# Fitting an antibody to a bacterial acylphosphatase

How can a binder bury greasy side chains on a surface crowded with charge? This site on a Bacteroidota acylphosphatase mixes glutamates and lysines with exposed hydrophobic groups, and any charge that loses its water needs a new partner.

Target sequence: MRKSFNIIVAGKVQGVWFRSSTLRKASDLTIVGWVRNCENGNVEIHAEGEEMDLELFVEWCKVGPELARVDDITVSEAKEVRCDDFLIANKSIG

Starting antibody Fv: VH: QVQLQESGPGLVKPSETLSLTCTVSGGFKLNNKWSWVRQPPGKGLEWIGYIWFGFFKRYNPSLKSRLTISVDMSKSQFSLTLSSATAADTAVYYCARAILLGKSDIMDYWGQGTLVTVSS VL: DIVMTQSPLSLPVTPGEPASISCRSSQSVVYEHGLNALAWYLQKPGQSPQLLIYLASNRFSGVPDRFSGSGSGTDFTLKISRVEAEDVGVYYCMQHLQPPYTFGQGTRLEIK

Predicted starting complex, target first:
């Protein structure tokens, strides 16, 4: 069953290759959506895919790449946008 | 300090639904895996399943067809139902919190347990 | 399912002596980055299980330093350097690599 989630990752998560690692992991799990750095230091992710793949994706986000320290993660349901791919998004208003 | 307490009927008739609730005090965070484990009298521990973020559920395959785990954030509770109970479901039932320690989720705090007997 | 096998199943010990419990998994319990997803629990008589060791060798908060864990891959050991009367109970290893999470059958530690 396909689902869409918004994921907020807090901690030492910017400047540690989080966004590029997320893109790689999303590709491995057939997850579409986007990842961006937030002005408050968090990483925000929109993720769409099969529920089981999304759980594995969130499991990865909880750990992050080797240089990251993830202190907290928040997952909420998001409206499906029907993304075609997974992208690193430009900064937006935060 | 986080504390967990199981509650529910101690006696369940065969073929009926076993139902338990765990009340959490001192910190009910959805990013923890809220878990159930059972122990038949005199026997070892069997992991039942967890609920994570209220969305992600993992069930022991041996119970999956009869099992539901749910959360009620407003009451700081999570619950277990196991339909079509049999004598094999007689056990002490524990709820537990699994938190990230290092890079893995591990059950660190457990409730005191409640005995559920399935008998006519 | 990953099968966890403990030995011995019964372990009588004289107070003050060391104790050692073995746990073997049917397949590797290694996470990425070489972390071993193996926990040890103690269930004292009449009580719920309590966490002793996580990730094979990390002592949980409040656990006395006479408890230590070691091992990797499929072979793990819990050691108690000097057994005390309060250590009586059943010790379980558990793999936390993947669902279903599974426990060993338990090792009953008793005072001689």
């Amino acid at each position: 069953m396909r689902k869409s989630f918004n994921i907020i990752v807090a901690g030492k998560v910017q400047g540690v290759w989080f966004r590029s690692s997320t893109l790689r992991k999303a590709s491995d799990l057939t997850i579409v959506g986007w990842v961006r750095n937030c002005e408050n230091g968090n990483v925000e992710i929109h993720a769409e895919g099969e529920e089981m793949d999304l759980e594995l994706f969130v499991e990865w986000c909880k750990v992050g790449p080797e240089l990251a320290r993830v202190d907290d993660i928040t997952v909420s349901e998001a409206k499906e946008v029907r993304c075609d791919d997974f992208l690193i998004a430009n900064k937006s208003i935060g | 300090q986080v504390q967990l307490q199981e509650s529910g009927p101690g006696l369940v008739k065969p073929s009926e639904t076993l139902s338990l609730t765990c009340t959490v005090s001192g910190g009910f965070k959805l990013n923890n895996k809220w878990s159930w484990v059972r122990q038949p009298p005199g026997k070892g521990l069997e992991w039942i399943g967890y609920i994570w973020f209220g969305f992600f559920k993992r069930y022991n395959p041996s119970l999956k067809s009869r099992l539901t785990i749910s959360v009620d954030m407003s009451k700081s509770q999570f619950s277990l139902t196991l339909s079509s109970a049999t004598a094999a479901d007689t056990a002490v039932y524990y709820c537990a919190r699994a938190i990230l320690l290092g890079k893995s989720d591990i059950m660190d705090y457990w409730g005191q347990g409640t005995l559920v007997t399935v008998s006519s | 399912d990953i099968v966890m096998t403990q030995s011995p199943l019964s372990l009588p010990v004289t107070p003050g002596e060391p104790a050692s419990i073995s746990c073997r998994s049917s397949q590797s319990v290694v996470y990425e980055h070489g972390l071993n997803a193996l926990a040890w629990y103690l269930q004292k008589p009449g009580q719920s299980p309590q966490l002793l060791i996580y990730l094979a060798s990390n002592r949980f908060s409040g656990v006395p330093d006479r408890f230590s864990g070691s091992g990797s891959g499929t072979d793990f050991t819990l050691k108690i350097s000097r057994v005390e009367a309060e250590d009586v109970g059943v010790y379980y290893c558990m793999q936390h690599l993947q669902p279903p999470y599974t426990f060993g059958q338990g090792t009953r530690l008793e005072i001689k």

HC and LC denote the antibody's heavy and light chains, each numbered sequentially. All structures and changes in binding here come from computation, not experiment. Each round is compared with the working design, the best so far.

## Round 1

What does HC Phe53Ile/Asp105Glu do?

Prediction: binding is greatly reduced. In CDR-H2, Phe53 rests on target Ile73 and Val75; in CDR-H3, Asp105 pairs with target Lys62. The variant has no reliable pose, so we cannot tell whether the lost ring or the longer acid matters more.

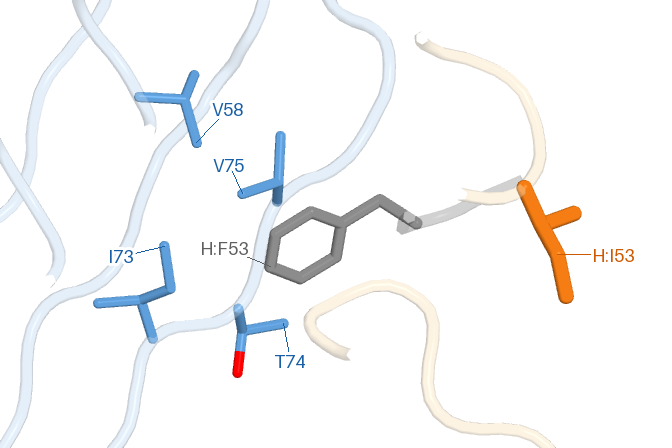
HC Phe53Ile near target Ile73 and Val75, with the old side chain gray, the new orange and target residues blue. These views use one predicted model apiece and draw its polar contacts as dashes; the text follows the consensus of the predictions, so the two can differ.

## Round 2

How does HC Tyr50Ile/Phe53Pro fare?

Prediction: the pair is expected to reduce affinity sharply. Isoleucine cannot supply Tyr50's hydrogen bond to target Glu55, and proline replaces a broad ring while constraining the backbone. The model finds no dependable pose.

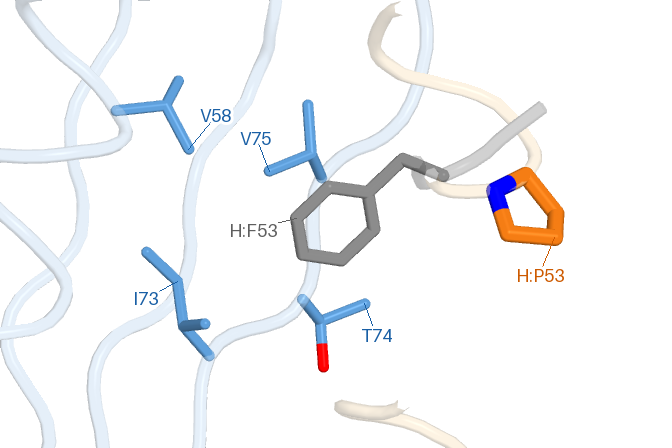
HC Phe53Pro, laid onto the earlier design's pose, near target Ile73 and Val75.

## Round 3

What follows from HC Phe53Gln/Phe55Leu?

Prediction: binding falls steeply. Phe55 covers target Phe5, Val75, Ser76 and Glu77, beside Phe53. A polar amide and a smaller aliphatic group probably cover these strands poorly, though the pose is too uncertain to say.

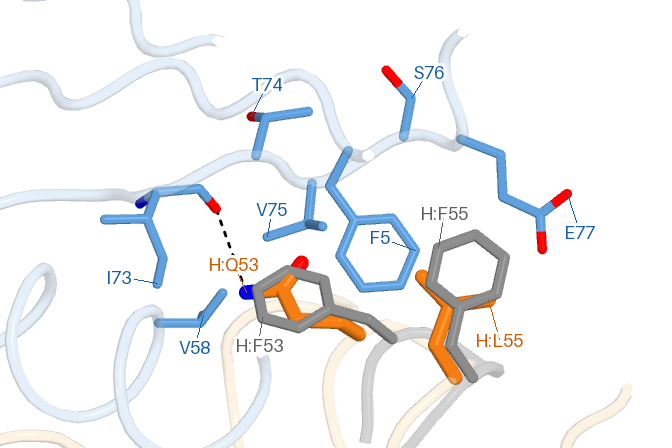
HC Phe53Gln/Phe55Leu near target Phe5, Ile73 and Val75.

## Round 4

What about HC Asn31Pro/Lys33Glu, in CDR-H1?

Prediction: binding is much weaker. Asn31 hydrogen-bonds to target Asp72, and Lys33 forms a salt bridge with target Glu59. Proline has no donor, and glutamate would set acid against acid. No convincing pose emerges.

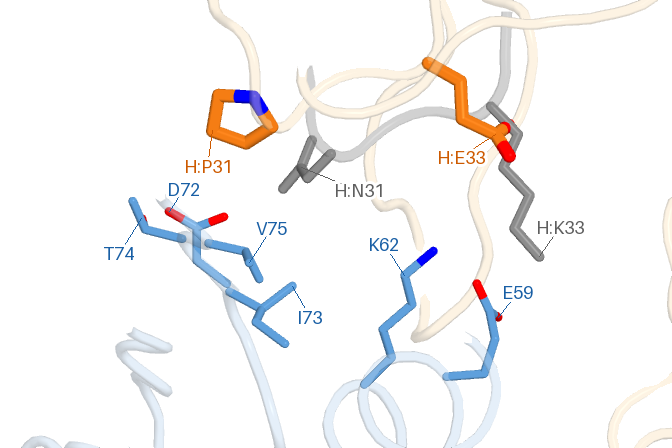
HC Asn31Pro/Lys33Glu near target Glu59, Lys62 and Asp72.

## Round 5

Where does HC Phe53Leu/Asp105Asn lead?

Prediction: a large loss of affinity is expected, again without a trustworthy pose. Asparagine removes a like charge near target Glu59 but also the salt bridge to target Lys62, while leucine offers the strand less surface. The starting antibody remains the working design.

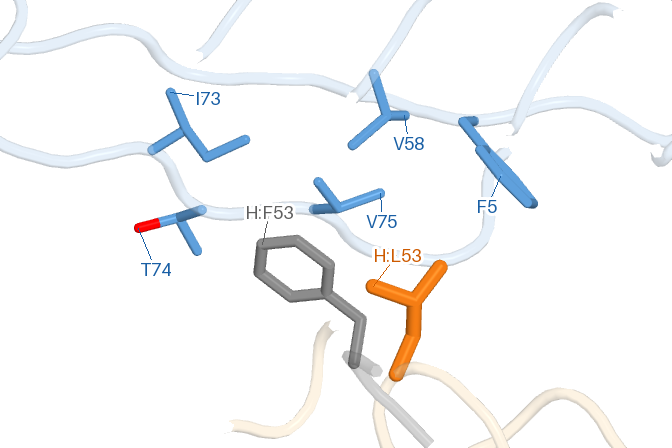
HC Phe53Leu near target Ile73 and Val75.

## Round 6

What happens with HC Leu100Phe/Ile106Val, in CDR-H3?

Prediction: the pair is expected to enhance affinity. Leu100 touches target Lys62, whereas phenylalanine reaches Val63 too; position 106 has no lasting contact either way. HC Lys103 gains hydrogen bonds to the backbone of target Glu66 and Ala68, and LC Glu32 a salt bridge to target Lys25.

The broader ring plausibly helps by covering more nonpolar surface, but neither substitution is tested alone. Both enter the working design.

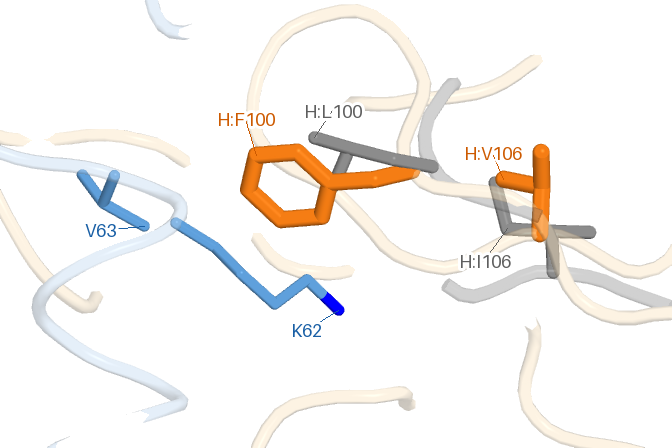
HC Leu100Phe/Ile106Val near target Lys62 and Val63.

## Round 7

What comes of HC Leu101Ile with LC Ala37Arg?

Prediction: binding is greatly improved. In CDR-L1, Ala37 makes no steady contact, but arginine reaches target Glu59 and forms a salt bridge. Neither residue at HC 101 engages the target steadily. HC Lys103 loses its bond to target Glu66, and LC Glu32 its packing on target Val63.

A second cation for Glu59, alongside HC Lys33, is the likeliest explanation, although the isoleucine could act indirectly. Both substitutions are carried forward.

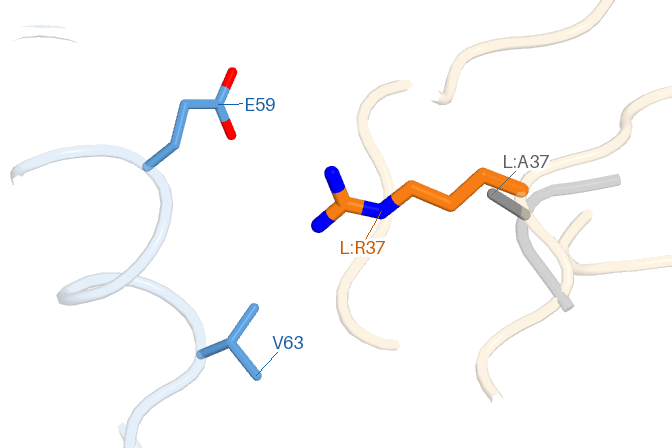
LC Ala37Arg near target Glu59 and Val63.

## Round 8

How does HC Tyr50Leu/Arg58Met compare?

Prediction: affinity drops heavily. Target Glu55 loses both Tyr50's hydrogen bond and Arg58's salt bridge. Methionine still lies against it, but leucine falls out of contact. Covering a carboxylate while removing its polar partners is probably costly.

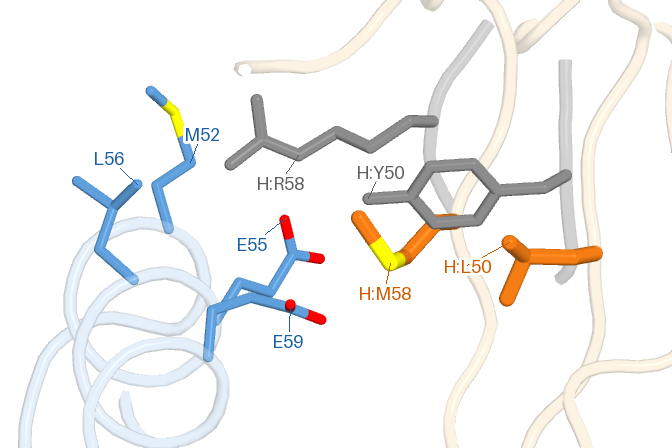
HC Tyr50Leu/Arg58Met near target Met52 and Glu55.

## Round 9

What is the effect of HC Tyr50Lys with LC Tyr31Asn?

Prediction: binding is strongly reduced. Lysine trades the hydrogen bond to target Glu55 for a salt bridge, but asparagine abandons Tyr31's contact with target Val63. Nearby, LC Glu32 leaves target Trp60, and LC His33 loses its hold on target Gly64 and Pro65. An added charge pair evidently does not guarantee a net gain.

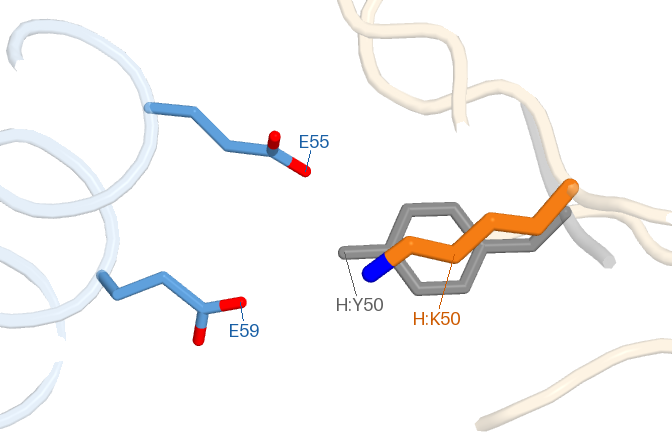
HC Tyr50Lys near target Glu55 and Glu59.

## Round 10

And HC Trp52Pro/Arg58Lys?

Prediction: this pair is expected to reduce affinity. Trp52 spans target Glu55, Val58, Glu59 and Lys62 along a helix; proline holds none of them. Lysine keeps the Glu55 salt bridge but gives up target Met52, and HC Tyr50's hydrogen bond disappears. Lost packing is a plausible cause.

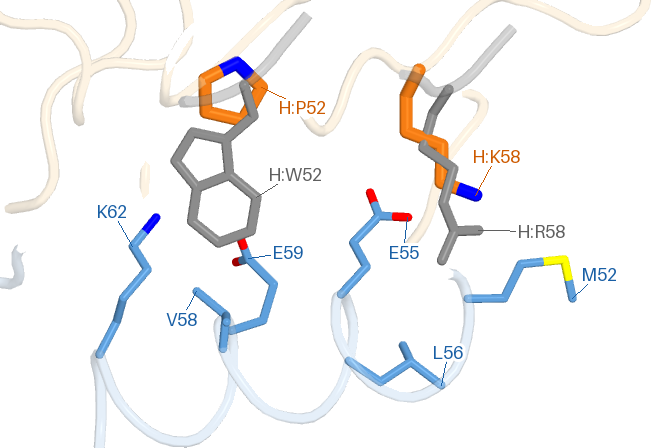
HC Trp52Pro/Arg58Lys near target Met52, Glu55, Val58, Glu59 and Lys62.

## Round 11

What do we get from HC Tyr50Phe with LC Tyr31Pro?

Prediction: binding is far weaker. Without the hydroxyl, Phe50 only grazes target Glu55. Proline leaves target Val63, while LC Glu32 loses target Lys25 and Trp60, and LC His33 its bond to target Gly64. Either the missing donor or a disturbed CDR-L1 could be responsible.

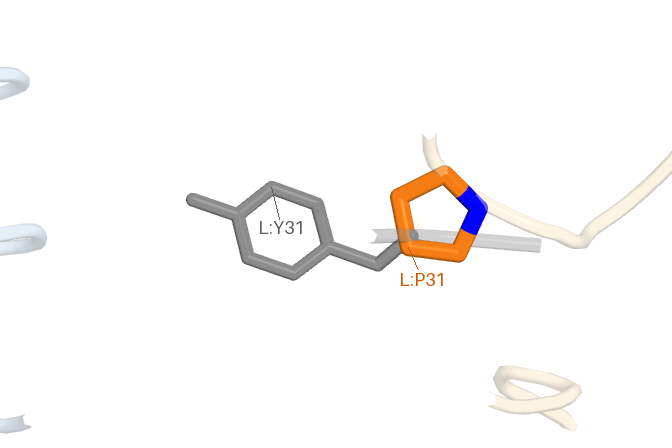
LC Tyr31Pro, with the old binder laid onto the new pose and no target residue close enough to draw.

## Round 12

How does HC Phe55Ser with LC Tyr31Phe turn out?

Prediction: affinity falls markedly, and the pose becomes unreliable. Serine is small and polar, a poor stand-in for the ring on target Phe5 and Val75. That looks more disruptive than removing a hydroxyl from the ring on target Val63, but this pair cannot separate them.

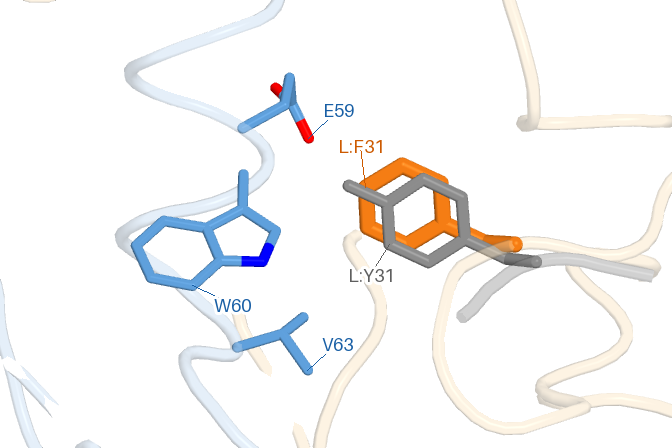
LC Tyr31Phe near target Glu59, Trp60 and Val63.

## Round 13

What if HC Phe56Met accompanies LC Tyr31Phe?

Prediction: binding is substantially reduced. Methionine keeps target Phe5 and Glu55 and reaches Val75, but loses Glu51, Leu54 and Val58. HC Tyr50 and Trp52 also disengage from Glu55. A flexible chain may fill this helix–strand junction less well than a ring.

LC Phe31 retains target Val63 and adds Glu59. Since a pose survives here, suspicion for its loss in round 12 falls on HC Ser55.

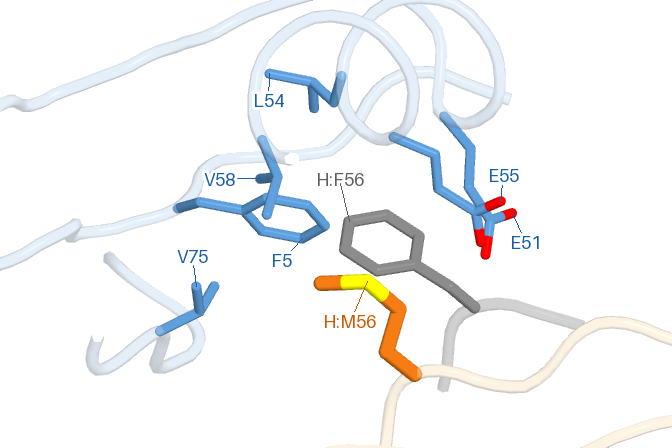
HC Phe56Met near target Phe5, Leu54, Glu55 and Val58.

## Round 14

What does HC Asn31Ser/Phe53Ile bring?

Prediction: a large reduction in affinity. Serine loses the hydrogen bond to target Asp72 and merely brushes Ile73, while isoleucine fails to keep Phe53's contact with target Val75. Both replacements may simply be too short to reach this strand well.

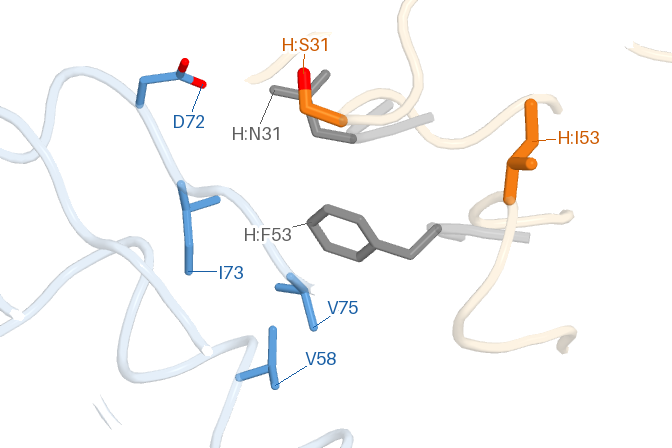
HC Asn31Ser/Phe53Ile near target Asp72, Ile73 and Val75.

## Round 15

How about HC Arg58Lys with LC His33Phe?

Prediction: binding is reduced. Lysine preserves the salt bridge to target Glu55 but loses arginine's packing there and on Met52. Phenylalanine lies against target Val63, Pro65 and Glu66, yet cannot make histidine's hydrogen bonds to the Gly64 and Glu66 backbone. Nonpolar contact alone may not satisfy this loop.

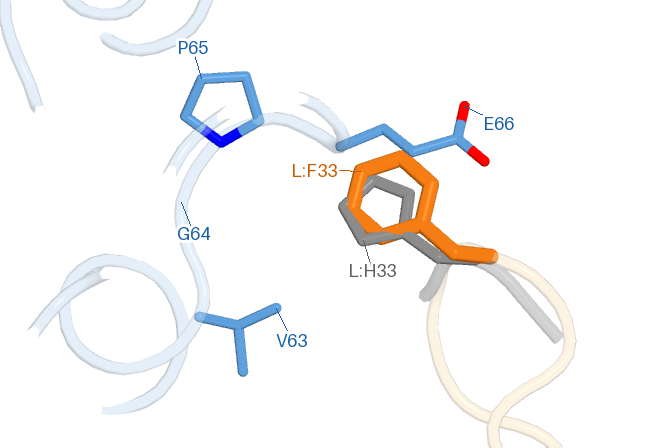
LC His33Phe near target Val63, Gly64, Pro65 and Glu66.

## Round 16

What results from LC Tyr31Gly/Leu35Pro?

Prediction: affinity is expected to decline. Tyr31's packing and Leu35's faint contact with target Val63 both vanish. LC Glu32 and His33 lose contacts as in round 9, suggesting that Tyr31 helps position its neighbors. The drop is smaller than in rounds 9 and 11, hinting that replacing HC Tyr50 adds to the cost there.

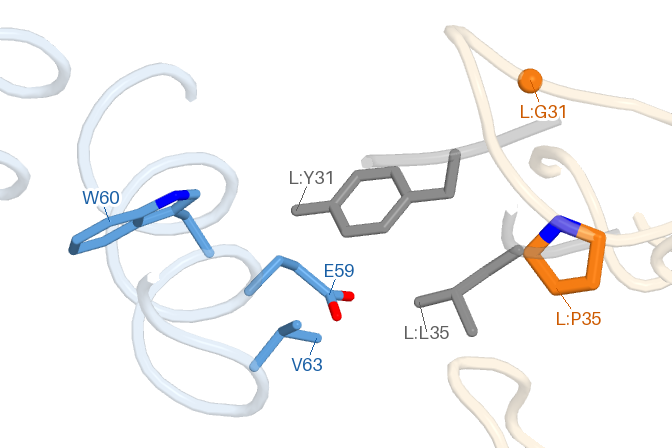
LC Tyr31Gly/Leu35Pro near target Trp60 and Val63.

## Round 17

Where does HC Phe55Ile/Arg58Tyr leave us?

Prediction: binding is considerably weaker. Isoleucine holds target Phe5 but not Val75. Tyrosine scarcely meets target Glu55, giving up arginine's salt bridge and its packing on Met52. Lost coverage and lost charge pairing may both contribute.

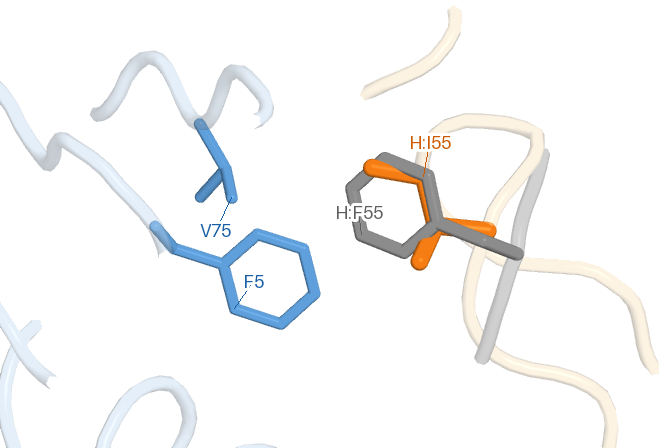
HC Phe55Ile near target Phe5 and Val75.

## Round 18

What happens with HC Phe56Trp and LC Tyr31Trp?

Prediction: the pair is expected to reduce affinity. HC Trp56 keeps most of phenylalanine's partners, adds target Val75 and hydrogen-bonds to the target Glu51 backbone. LC Trp31 covers target Trp60 as well as Val63. HC Lys33 does approach the like-charged target Lys62, but the contacts do not clearly explain the loss.

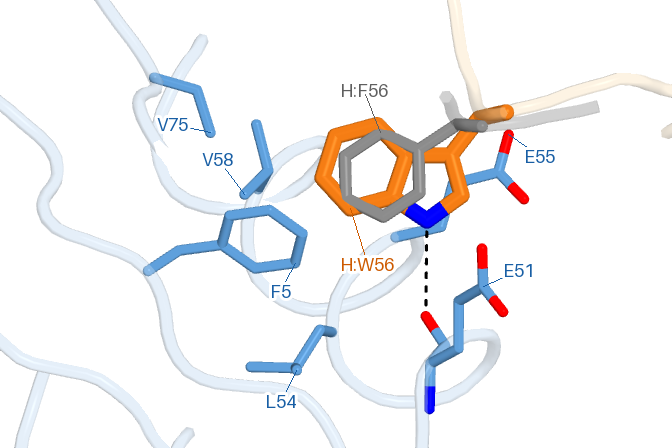
HC Phe56Trp near target Phe5, Glu51, Leu54, Val58 and Val75.

## What does this target want?

The best design is that of round 7, combining HC Leu100Phe/Leu101Ile/Ile106Val with LC Ala37Arg. Its modelled interface is confident, and its predicted binding is much improved over the start.

Final sequence: VH: QVQLQESGPGLVKPSETLSLTCTVSGGFKLNNKWSWVRQPPGKGLEWIGYIWFGFFKRYNPSLKSRLTISVDMSKSQFSLTLSSATAADTAVYYCARAIFIGKSDVMDYWGQGTLVTVSS VL: DIVMTQSPLSLPVTPGEPASISCRSSQSVVYEHGLNRLAWYLQKPGQSPQLLIYLASNRFSGVPDRFSGSGSGTDFTLKISRVEAEDVGVYYCMQHLQPPYTFGQGTRLEIK

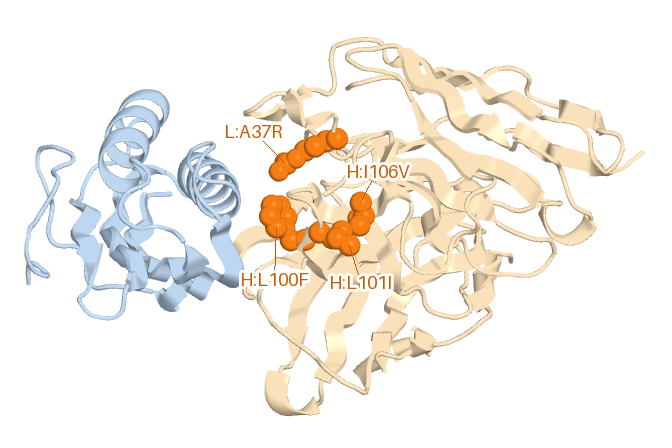
The final complex, with the target pale blue, the binder pale orange and side chains that differ from the start as orange spheres.

Because substitutions come in pairs, individual preferences remain inferences. The predictions favor an aromatic CDR-H2: HC Trp52 along the helix, and phenylalanines at HC 53, 55 and 56 over the patch around target Phe5, Leu54, Val58 and Val75. They also favor HC Phe100 against target Lys62 and LC Tyr31 against target Val63.

Around that core, they favor matched polar partners: HC Tyr50 and Arg58 for target Glu55, HC Lys33 and LC Arg37 for target Glu59, and HC Asn31 for target Asp72. HC Asp105 and LC Glu32 answer target Lys62 and Lys25, while LC His33 bonds to the target's loop backbone.

They disfavor shrinking the interface rings, stripping polar partners from target acids, and putting proline at contact positions. Nor is bigger automatically better: the double tryptophan variant touches more of the target yet is predicted to bind less well.